# Shaping a minibinder against a radical SAM protein

The target is a radical SAM core domain-containing protein, and the binder is an 86-residue minibinder.

Target sequence: MKICGLNKTTLLDYPGKVAATVFLGGCNFRCPFCHNSSLVLHENQQPEISQEDVLNFLKKRRGILDGVCITGGEPTLQKALPDFLSQIKELGYHIKLDTNGSHPQIIKTLWESHLIDKVAMDIKTSKASYPLLTGLDYVNLEDICESIEFLMSCGIDYEFRTTVVRELHQSKDFLSISQWLAGAKAYYLQAYQDSEEVITPGFSSYTRTELEEFRNILLRTIPLVEIRGID

Starting binder: MKSISDFTEEEKEDLAEDIKAFMEYFREQKKGDKEAFELFSRFFYRLFGLNVLSYEFDDDNLSLYVEKDGEVFVLDLNDLLKRLRR

Predicted complex (target, then binder):
């Protein structure tokens, strides 16, 4: 398992917790707006942090930090993920998993084994536009739907989120998402930020006022919808 | 409660990163909220035995109004960060 980064302290990545964030390398998507391009495209060129070093850090921080956020590219690609999470749980941490939802069986196994406490799942766009946003010719939407249905029914603390890109998202996408994810507990609209870290530069953001229109669409069927990444 | 002189160099480095993360949070939010205040209170009590009464975020500086043993004083996080880098 390749660990490409450790953010030792965050209040942002795991809401309600003082946490550390562990960045795993590798992803099965090639989203053009991805802000972790080095972890996705150049995984083999990143410095590797040993699992032992991360676990030793977490042992030292017991009683200080509340949780650990597991993110990066796509953590569910890592075969060693369950054993790593088990060791973190043994230290007494809450674990938040960030995922694109492409591997529902892994998500189910982690929950049923008591290895995760919260999931943030990216919803890239409406079903019809999904391949465009993943950068792939084909996406198994049945797996995405299965992950959504599981998260909404299993009792885990979860949220959905979308990075909203002016060139890639329209009101019709959020109308479709609103019907698709009706009754979801929480949904976050992340304002796109153009940077050198993105895979495909040149995209732009919506204004706060424009994002509020999308938020209002989702609020028809989702009780908690908030905008992040813009004032 | 530990004073800064009781921390190892590694512990000082970790604390400096913790303080930076708190200040980044307030910059991103433009203000604290009840949840952030509760997180700060828990964190500073765990590390220093300090009771956080309130805070002030102004000009990218976070100041904590803290209590210990009945005495109230101000902890300026920019100043604390500078002391940790010595």
């Amino acid at each position: 398992m390749k660990i490409c980064g450790l953010n030792k302290t965050t209040l942002l990545d795991y809401p309600g917790k003082v946490a550390a964030t562990v960045f795993l390398g590798g992803c099965n998507f090639r989203c053009p707006f991805c802000h972790n391009s080095s972890l996705v495209l150049h995984e083999n060129q990143q410095p590797e942090i040993s699992q032992e070093d991360v676990l030793n850090f977490l042992k030292k921080r017991r009683g200080i930090l509340d949780g650990v956020c597991i993110t990066g590219g796509e953590p569910t690609l890592q075969k060693a993920l369950p054993d790593f999470l088990s060791q973190i749980k043994e230290l007494g941490y809450h674990i938040k998993l960030d995922t694109n939802g492409s591997h529902p069986q892994i998500i189910k196994t982690l929950w049923e084994s008591h290895l995760i406490d919260k999931v943030a799942m990216d919803i890239k766009t409406s079903k019809a536009s999904y391949p465009l946003l993943t950068g792939l010719d084909y996406v198994n939407l049945e797996d995405i739907c299965e992950s959504i249905e599981f998260l909404m029914s299993c009792g885990i603390d979860y949220e959905f989120r979308t990075t909203v890109v002016r060139e890639l998202h329209q009101s019709k996408d959020f109308l479709s998402i609103s019907q698709w994810l009706a009754g979801a507990k929480a949904y976050y609209l992340q304002a796109y930020q153009d940077s050198e870290e993105v895979i495909t530069p040149g995209f732009s953001s919506y204004t706060r006022t424009e994002l509020e229109e999308f938020r209002n669409i989702l609020l028809r069927t989702i009780p908690l919808v908030e905008i992040r990444g813009i004032d | 409660m530990k004073s800064i002189s009781d921390f190892t160099e590694e512990e000082k480095e970790d604390l400096a990163e913790d303080i930076k993360a708190f200040m980044e949070y307030f910059r991103e939010q433009k203000k604290g909220d009840k949840e952030a205040f509760e997180l700060f209170s828990r964190f500073f009590y765990r590390l220093f035995g300090l009771n956080v009464l309130s805070y002030e975020f102004d000009d990218d500086n976070l100041s904590l109004y803290v209590e210990k043993d009945g005495e109230v004083f101000v902890l300026d996080l920019n100043d604390l960060l500078k002391r940790l880098r010595r």

The site is mostly loops. One stretch of the target presents Lys8, Thr9, Leu11, Leu12 and Gly16 through Val18. Another runs from Gly63 to Asp66, following a helix that bears Phe57, Lys60 and Arg61. The binder meets this surface mainly with its first two helices, and every change below is made in the binder. All structures and binding effects here are computed predictions, not measurements.

## 1. Phe22Leu, Leu39Ile and Arg46Gln

Versus the starting design, this candidate is predicted to bind far worse. Originally, Phe22 in the first helix rests on target Leu11, while the second helix sets Leu39 against target Leu11 and Gly16 through Val18, and Arg46 against target Gly63, Ile64 and Asp66. No reliable pose emerges afterward, so the loss cannot be traced to one change.

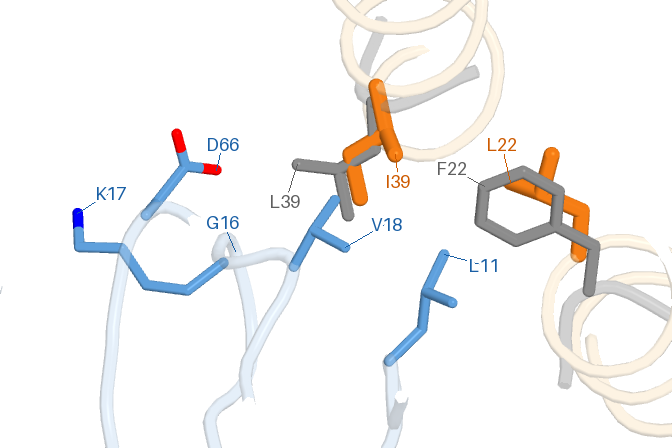
Leu39Ile and Phe22Leu near target Leu11, Gly16, Lys17 and Val18, with old side chains gray, new ones orange and target residues blue. In every panel, a dashed line is a polar contact in that particular model; some don't hold up in repeat predictions, and the text doesn't count them.

## 2. Arg46Asn and Arg86Gln

Grafting these changes onto the starting design loosens its predicted grip. Arg46 hydrogen-bonds to the backbone of target Gly63 and Ile64 and forms a salt bridge with Asp66, whereas the short, neutral asparagine only grazes Gly63. Position 86, at the binder's tail, makes no lasting contact either way, so losing Arg46 is the likelier cause.

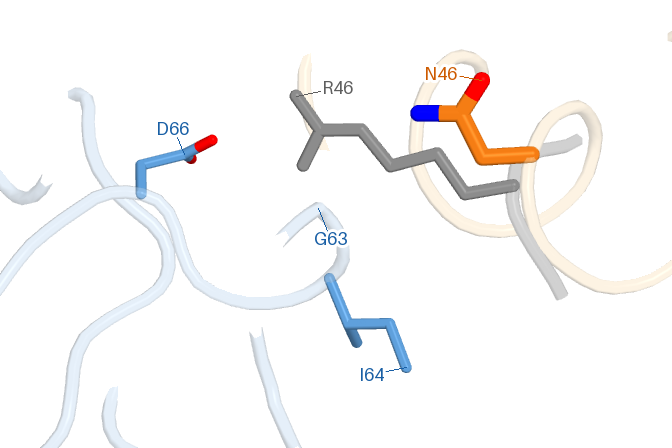
Arg46Asn beside target Gly63, Ile64 and Asp66.

## 3. Asp14Met

Introducing Asp14Met leaves predicted binding about the same. In the first helix, aspartate's salt bridges to target Lys8 and Lys60 give way to methionine lying against Lys8, Phe57 and Arg61. Nonpolar contact apparently makes up for the lost charge pairs. The starting design stays in place.

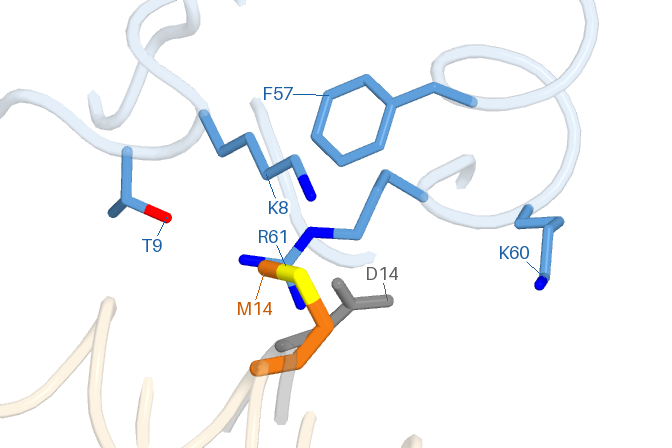
Asp14Met among target Lys8, Phe57, Lys60 and Arg61.

## 4. Glu17Gln and Phe22Ile

This variant is modelled as a greatly improved binder. Both first-helix positions actually touch the target less: Gln17 only skims Lys8 and Thr9, and Ile22 hardly reaches Leu11. However, binder Phe43 gains contact with target Thr9 and Val18, suggesting that a smaller residue at 22 may let the second helix settle differently. The pair is carried forward as the best design so far.

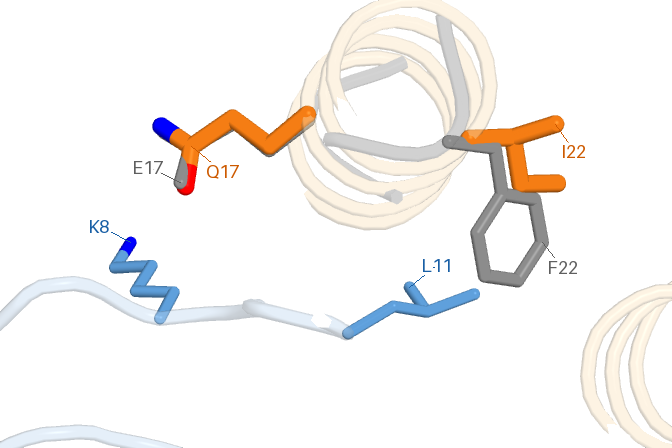
Phe22Ile and Glu17Gln near target Lys8 and Leu11.

## 5. Asp18Trp and Ala21His

With these changes, the target is expected to find the binder a far looser partner. In the first helix, Asp18 hydrogen-bonds to target Thr9 and pairs with Arg61, while Ala21 fits against Thr9. The candidate has no dependable pose. Two bulky rings may crowd this close approach, and tryptophan cannot replace the salt bridge.

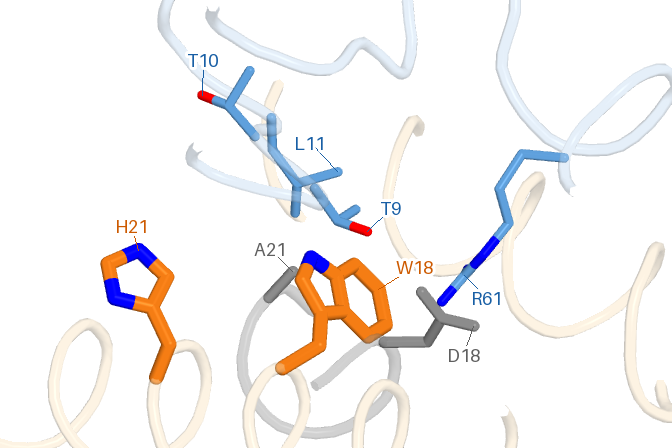
Asp18Trp and Ala21His around target Thr9, Leu11 and Arg61.

## 6. Leu47Ala

Versus the best design so far, Leu47Ala is predicted to bind far worse. Both leucine and alanine only brush target Ile64, so direct contact explains little. Binder Phe43, one helical turn away, loses target Thr9 and Val18, hinting that Leu47 helps hold the second helix in position.

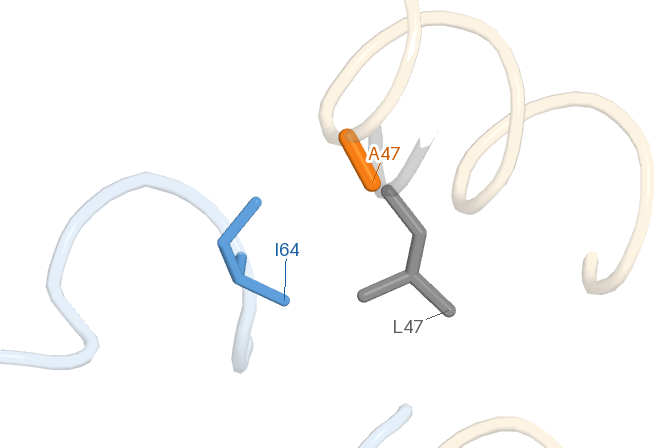
Leu47Ala next to target Ile64.

## 7. Glu24Asp and Arg42Glu

Grafting on this pair leaves the computed grip essentially unchanged. Shortening Glu24 in the first helix reduces its contact with target Leu12. Arg42, in the second, only grazes target Gly16 and Asp66, and glutamate makes no lasting contact. Both positions seem peripheral, and neither change is kept.

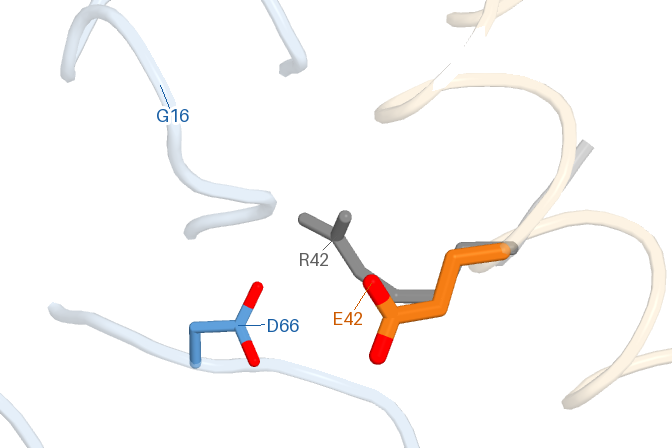
Arg42Glu near target Gly16 and Asp66.

## 8. Ile22Leu, Glu24Asp and Glu28Lys

Introducing these changes sharply lowers predicted binding. Leu22 touches target Leu11 more than isoleucine does, but positions 24 and 28 both leave target Leu12, with Lys28 just brushing Asp231. Uncovering that leucine could be costly, though the changes are not separated. More contact at one position does not guarantee a better design.

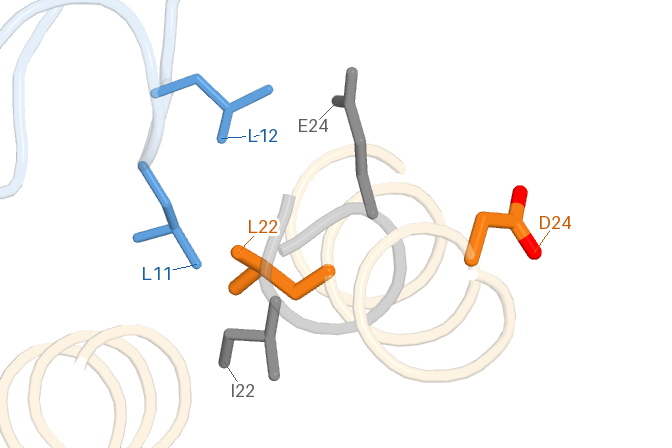
Ile22Leu and Glu24Asp beside target Leu11 and Leu12.

## 9. Glu13Asp, Gln17Phe and Asp18Trp

This variant is modelled as a severely compromised binder. No trustworthy pose results. Beforehand, Glu13 has no lasting target contact and Gln17 very little, whereas Asp18 engages target Thr9 and Arg61. Asp18Trp, shared with candidate 5, is the main suspect, although it is never tested alone.

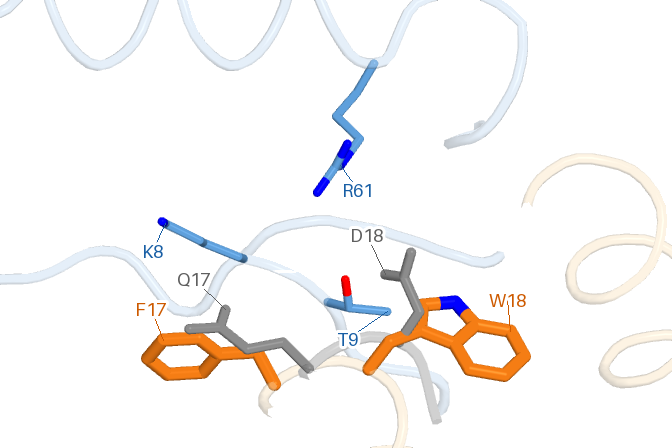
Asp18Trp and Gln17Phe near target Lys8, Thr9 and Arg61.

## 10. Gln17Glu

With Gln17Glu, the target is expected to find the binder an essentially unchanged partner. Glutamine's faint contacts with target Lys8 and Thr9 disappear. Because this reverses half of candidate 4 at no clear cost, it points to Phe22Ile as the source of that gain. Gln17 is retained.

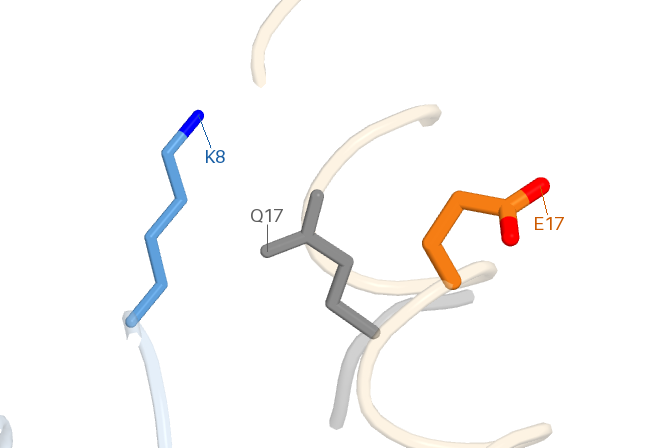
Gln17Glu beside target Lys8.

## 11. Gln17Glu and Leu47Lys

Versus the best design so far, this pair is predicted to bind worse. Glu17 only skims target Lys8 and is harmless alone, which implicates Lys47. The lysine lies against target Ile64 but brings positive charge close to Arg61. Repulsion may explain why the pose shifts, breaking binder Asp18's salt bridge and binder Arg46's backbone hydrogen bond.

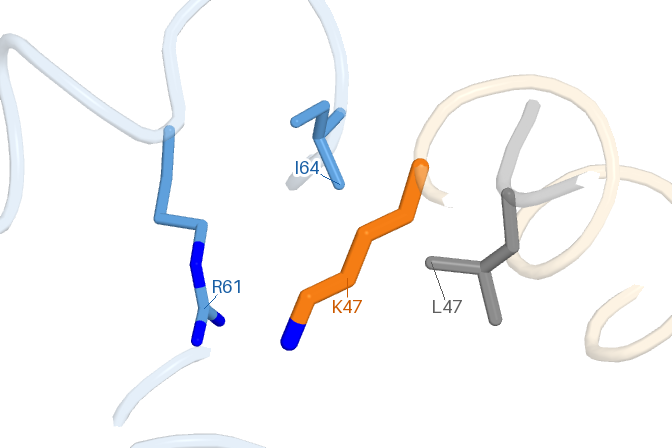
Leu47Lys near target Arg61 and Ile64.

## 12. Gln17Glu, Glu24Asp and Phe43Ile

Grafting on these three loosens the modelled grip. Glu17 rests on target Lys8 and Asp24 draws back from Leu12, but both changes have already appeared without clear harm. Phe43, in the second helix, spans target Thr9, Leu11, Val18 and Ile64, while isoleucine reaches only Val18. The broad ring probably covers this patch better.

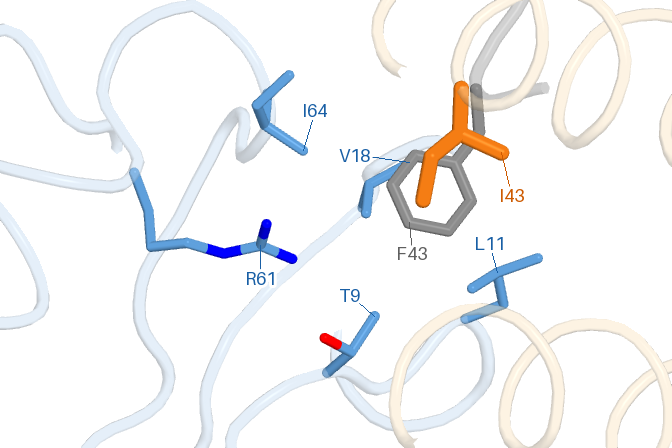
Phe43Ile facing target Thr9, Leu11, Val18 and Ile64.

## 13. Asp14Leu

Introducing Asp14Leu raises predicted binding. Aspartate's salt bridge to target Lys60 is exchanged for leucine nestling against Lys8, Phe57 and Arg61, whose long side chains or ring offer nonpolar surface. Methionine reaches the same residues in candidate 3 without a gain; leucine's shape or the intervening changes may account for the difference. This becomes the best design so far.

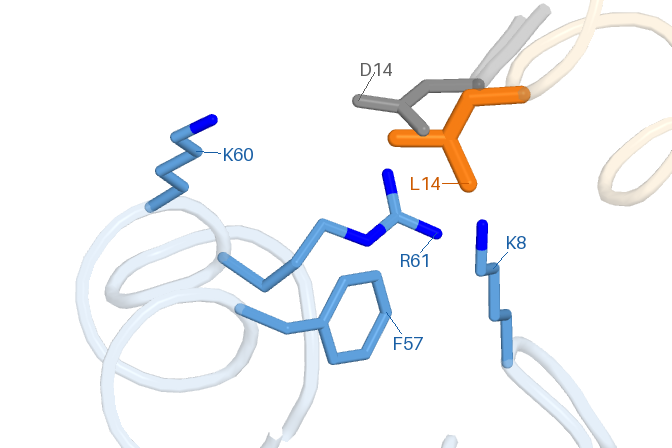
Asp14Leu among target Lys8, Phe57, Lys60 and Arg61.

## 14. Ala21Leu, Phe40Tyr and Leu47Asp

This variant is modelled as a much weaker binder. It has no convincing pose. Leucine may crowd target Thr9 where Ala21 fits, and the other changes add polarity to the second helix, where Phe40 brushes target Leu11 and Leu47 brushes Arg61 and Ile64. Any of the three could contribute.

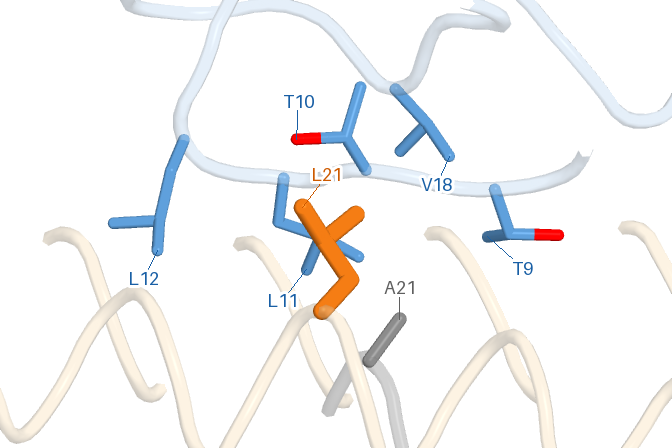
Ala21Leu, laid onto the earlier design's pose, near target Thr9, Leu11 and Leu12.

## 15. Phe26Met, Glu28Tyr and Phe57Tyr

With these changes, the target is expected to find the binder a tighter partner. Tyr28 lies on target Leu12 as glutamate does, but a ring plausibly suits that nonpolar side chain better. Binder positions 26, in the first helix, and 57, in a strand, make no lasting target contact before or after. The credit cannot be divided, and all three join the best design so far.

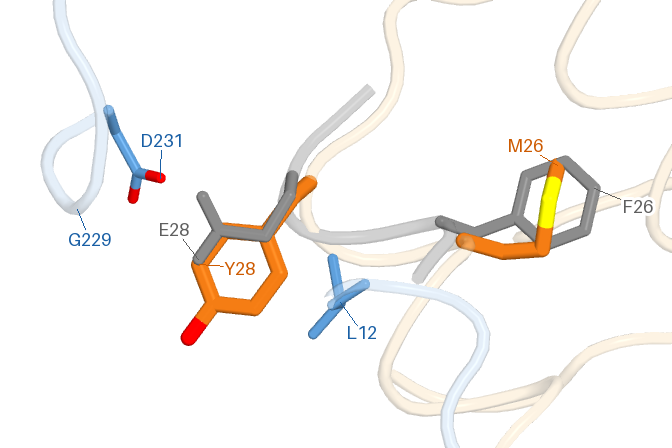
Glu28Tyr and Phe26Met, with target Leu12, Gly229 and Asp231.

## 16. Phe43Tyr and Arg46Asn

Versus the best design so far, this pair is predicted to bind far worse. Tyr43 keeps only target Ile64 from phenylalanine's broad footprint, perhaps because its hydroxyl fits that patch poorly. Asn46 hydrogen-bonds to the backbone of target Gly63 but gives up arginine's hold on Ile64 and Asp66. Both losses may matter.

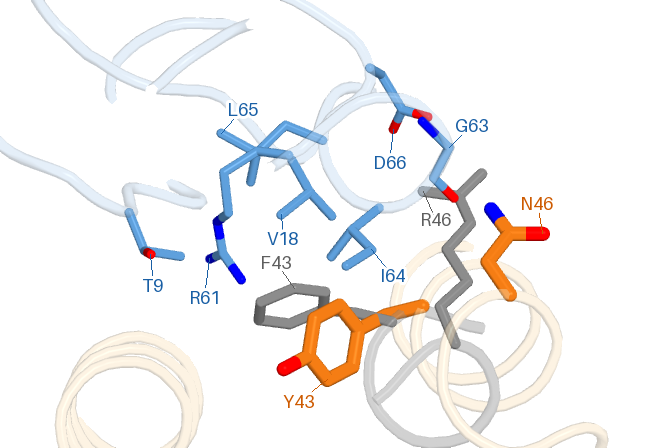
Phe43Tyr and Arg46Asn near target Thr9, Val18, Gly63, Ile64 and Asp66.

## 17. Gln17Ile

Grafting on Gln17Ile leaves the predicted grip about the same. Isoleucine rests on target Lys8, which glutamine scarcely reaches, but binder Leu14 loses target Lys8, Phe57 and Arg61. The gain and losses may cancel, and the change is not kept.

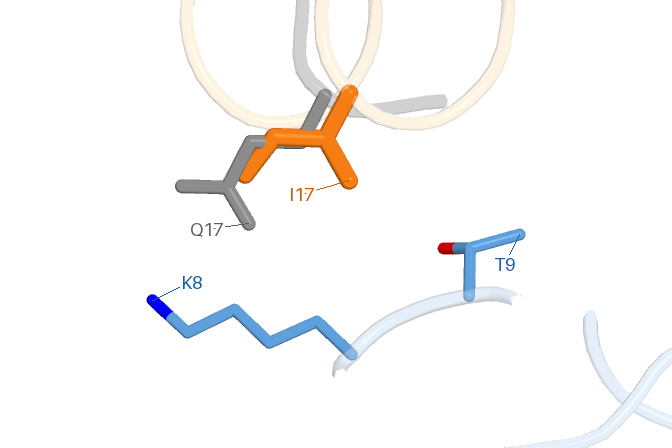
Gln17Ile beside target Lys8 and Thr9.

## 18. Tyr45Lys and Arg46Asn

Introducing these changes lowers predicted binding. Position 45, in the second helix, has no lasting target contact either way. Asn46 again trades target Ile64 and Asp66 for Gly63, while binder Leu39 and Phe43 lose some of their packing. Every candidate lacking Arg46 fares worse, suggesting that its reach and charge matter, though it is never changed alone.

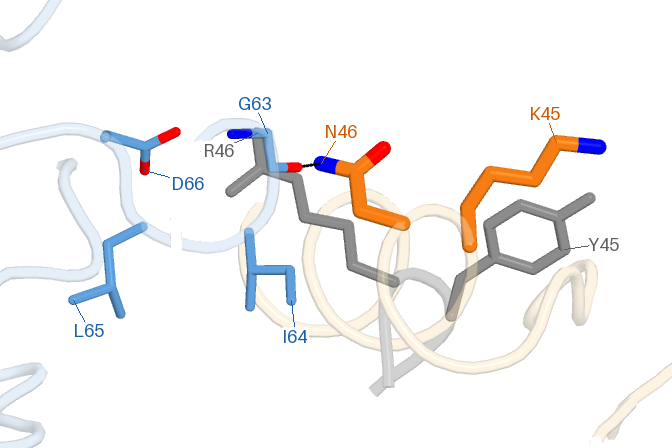
Arg46Asn and Tyr45Lys near target Gly63, Ile64, Leu65 and Asp66.

## What this target wants from a binder

The best design overall is candidate 15, carrying Asp14Leu, Glu17Gln, Phe22Ile, Phe26Met, Glu28Tyr and Phe57Tyr. It is predicted to bind far better than the start, with a confidently modelled interface.

Final binder: MKSISDFTEEEKELLAQDIKAIMEYMRYQKKGDKEAFELFSRFFYRLFGLNVLSYEYDDDNLSLYVEKDGEVFVLDLNDLLKRLRR

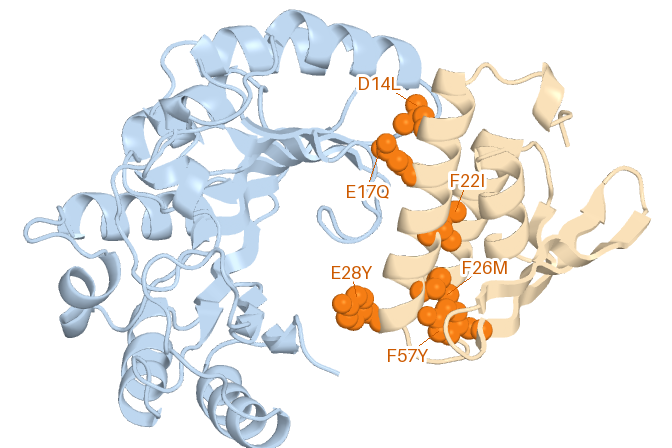
The final complex, with the target pale blue, the binder pale orange and side chains that differ from the start shown as orange spheres.

The predictions favor nonpolar coverage of the target's loops. Binder Phe43 spans target Thr9, Leu11, Val18 and Ile64, with binder Leu39 alongside and Leu47 apparently in support. Binder Tyr25 and Tyr28 cover target Leu12, and binder Leu14 lies against target Lys8, Phe57 and Arg61. At binder position 22, isoleucine is favored over phenylalanine despite making less direct contact.

They also favor two polar anchors: binder Asp18 for target Thr9 and Arg61, and binder Arg46 for target Asp66 and the Ile64 backbone. Binder position 17 tolerates several side chains, and 24 and 42 seem forgiving, even though Arg42 pairs with target Asp66 in the final model.

The changes to avoid, judging partly from candidates that combine several, are bulky residues at binder positions 18 and 21, isoleucine or tyrosine at 43, shorter neutral residues at 46, and small or charged residues at 47.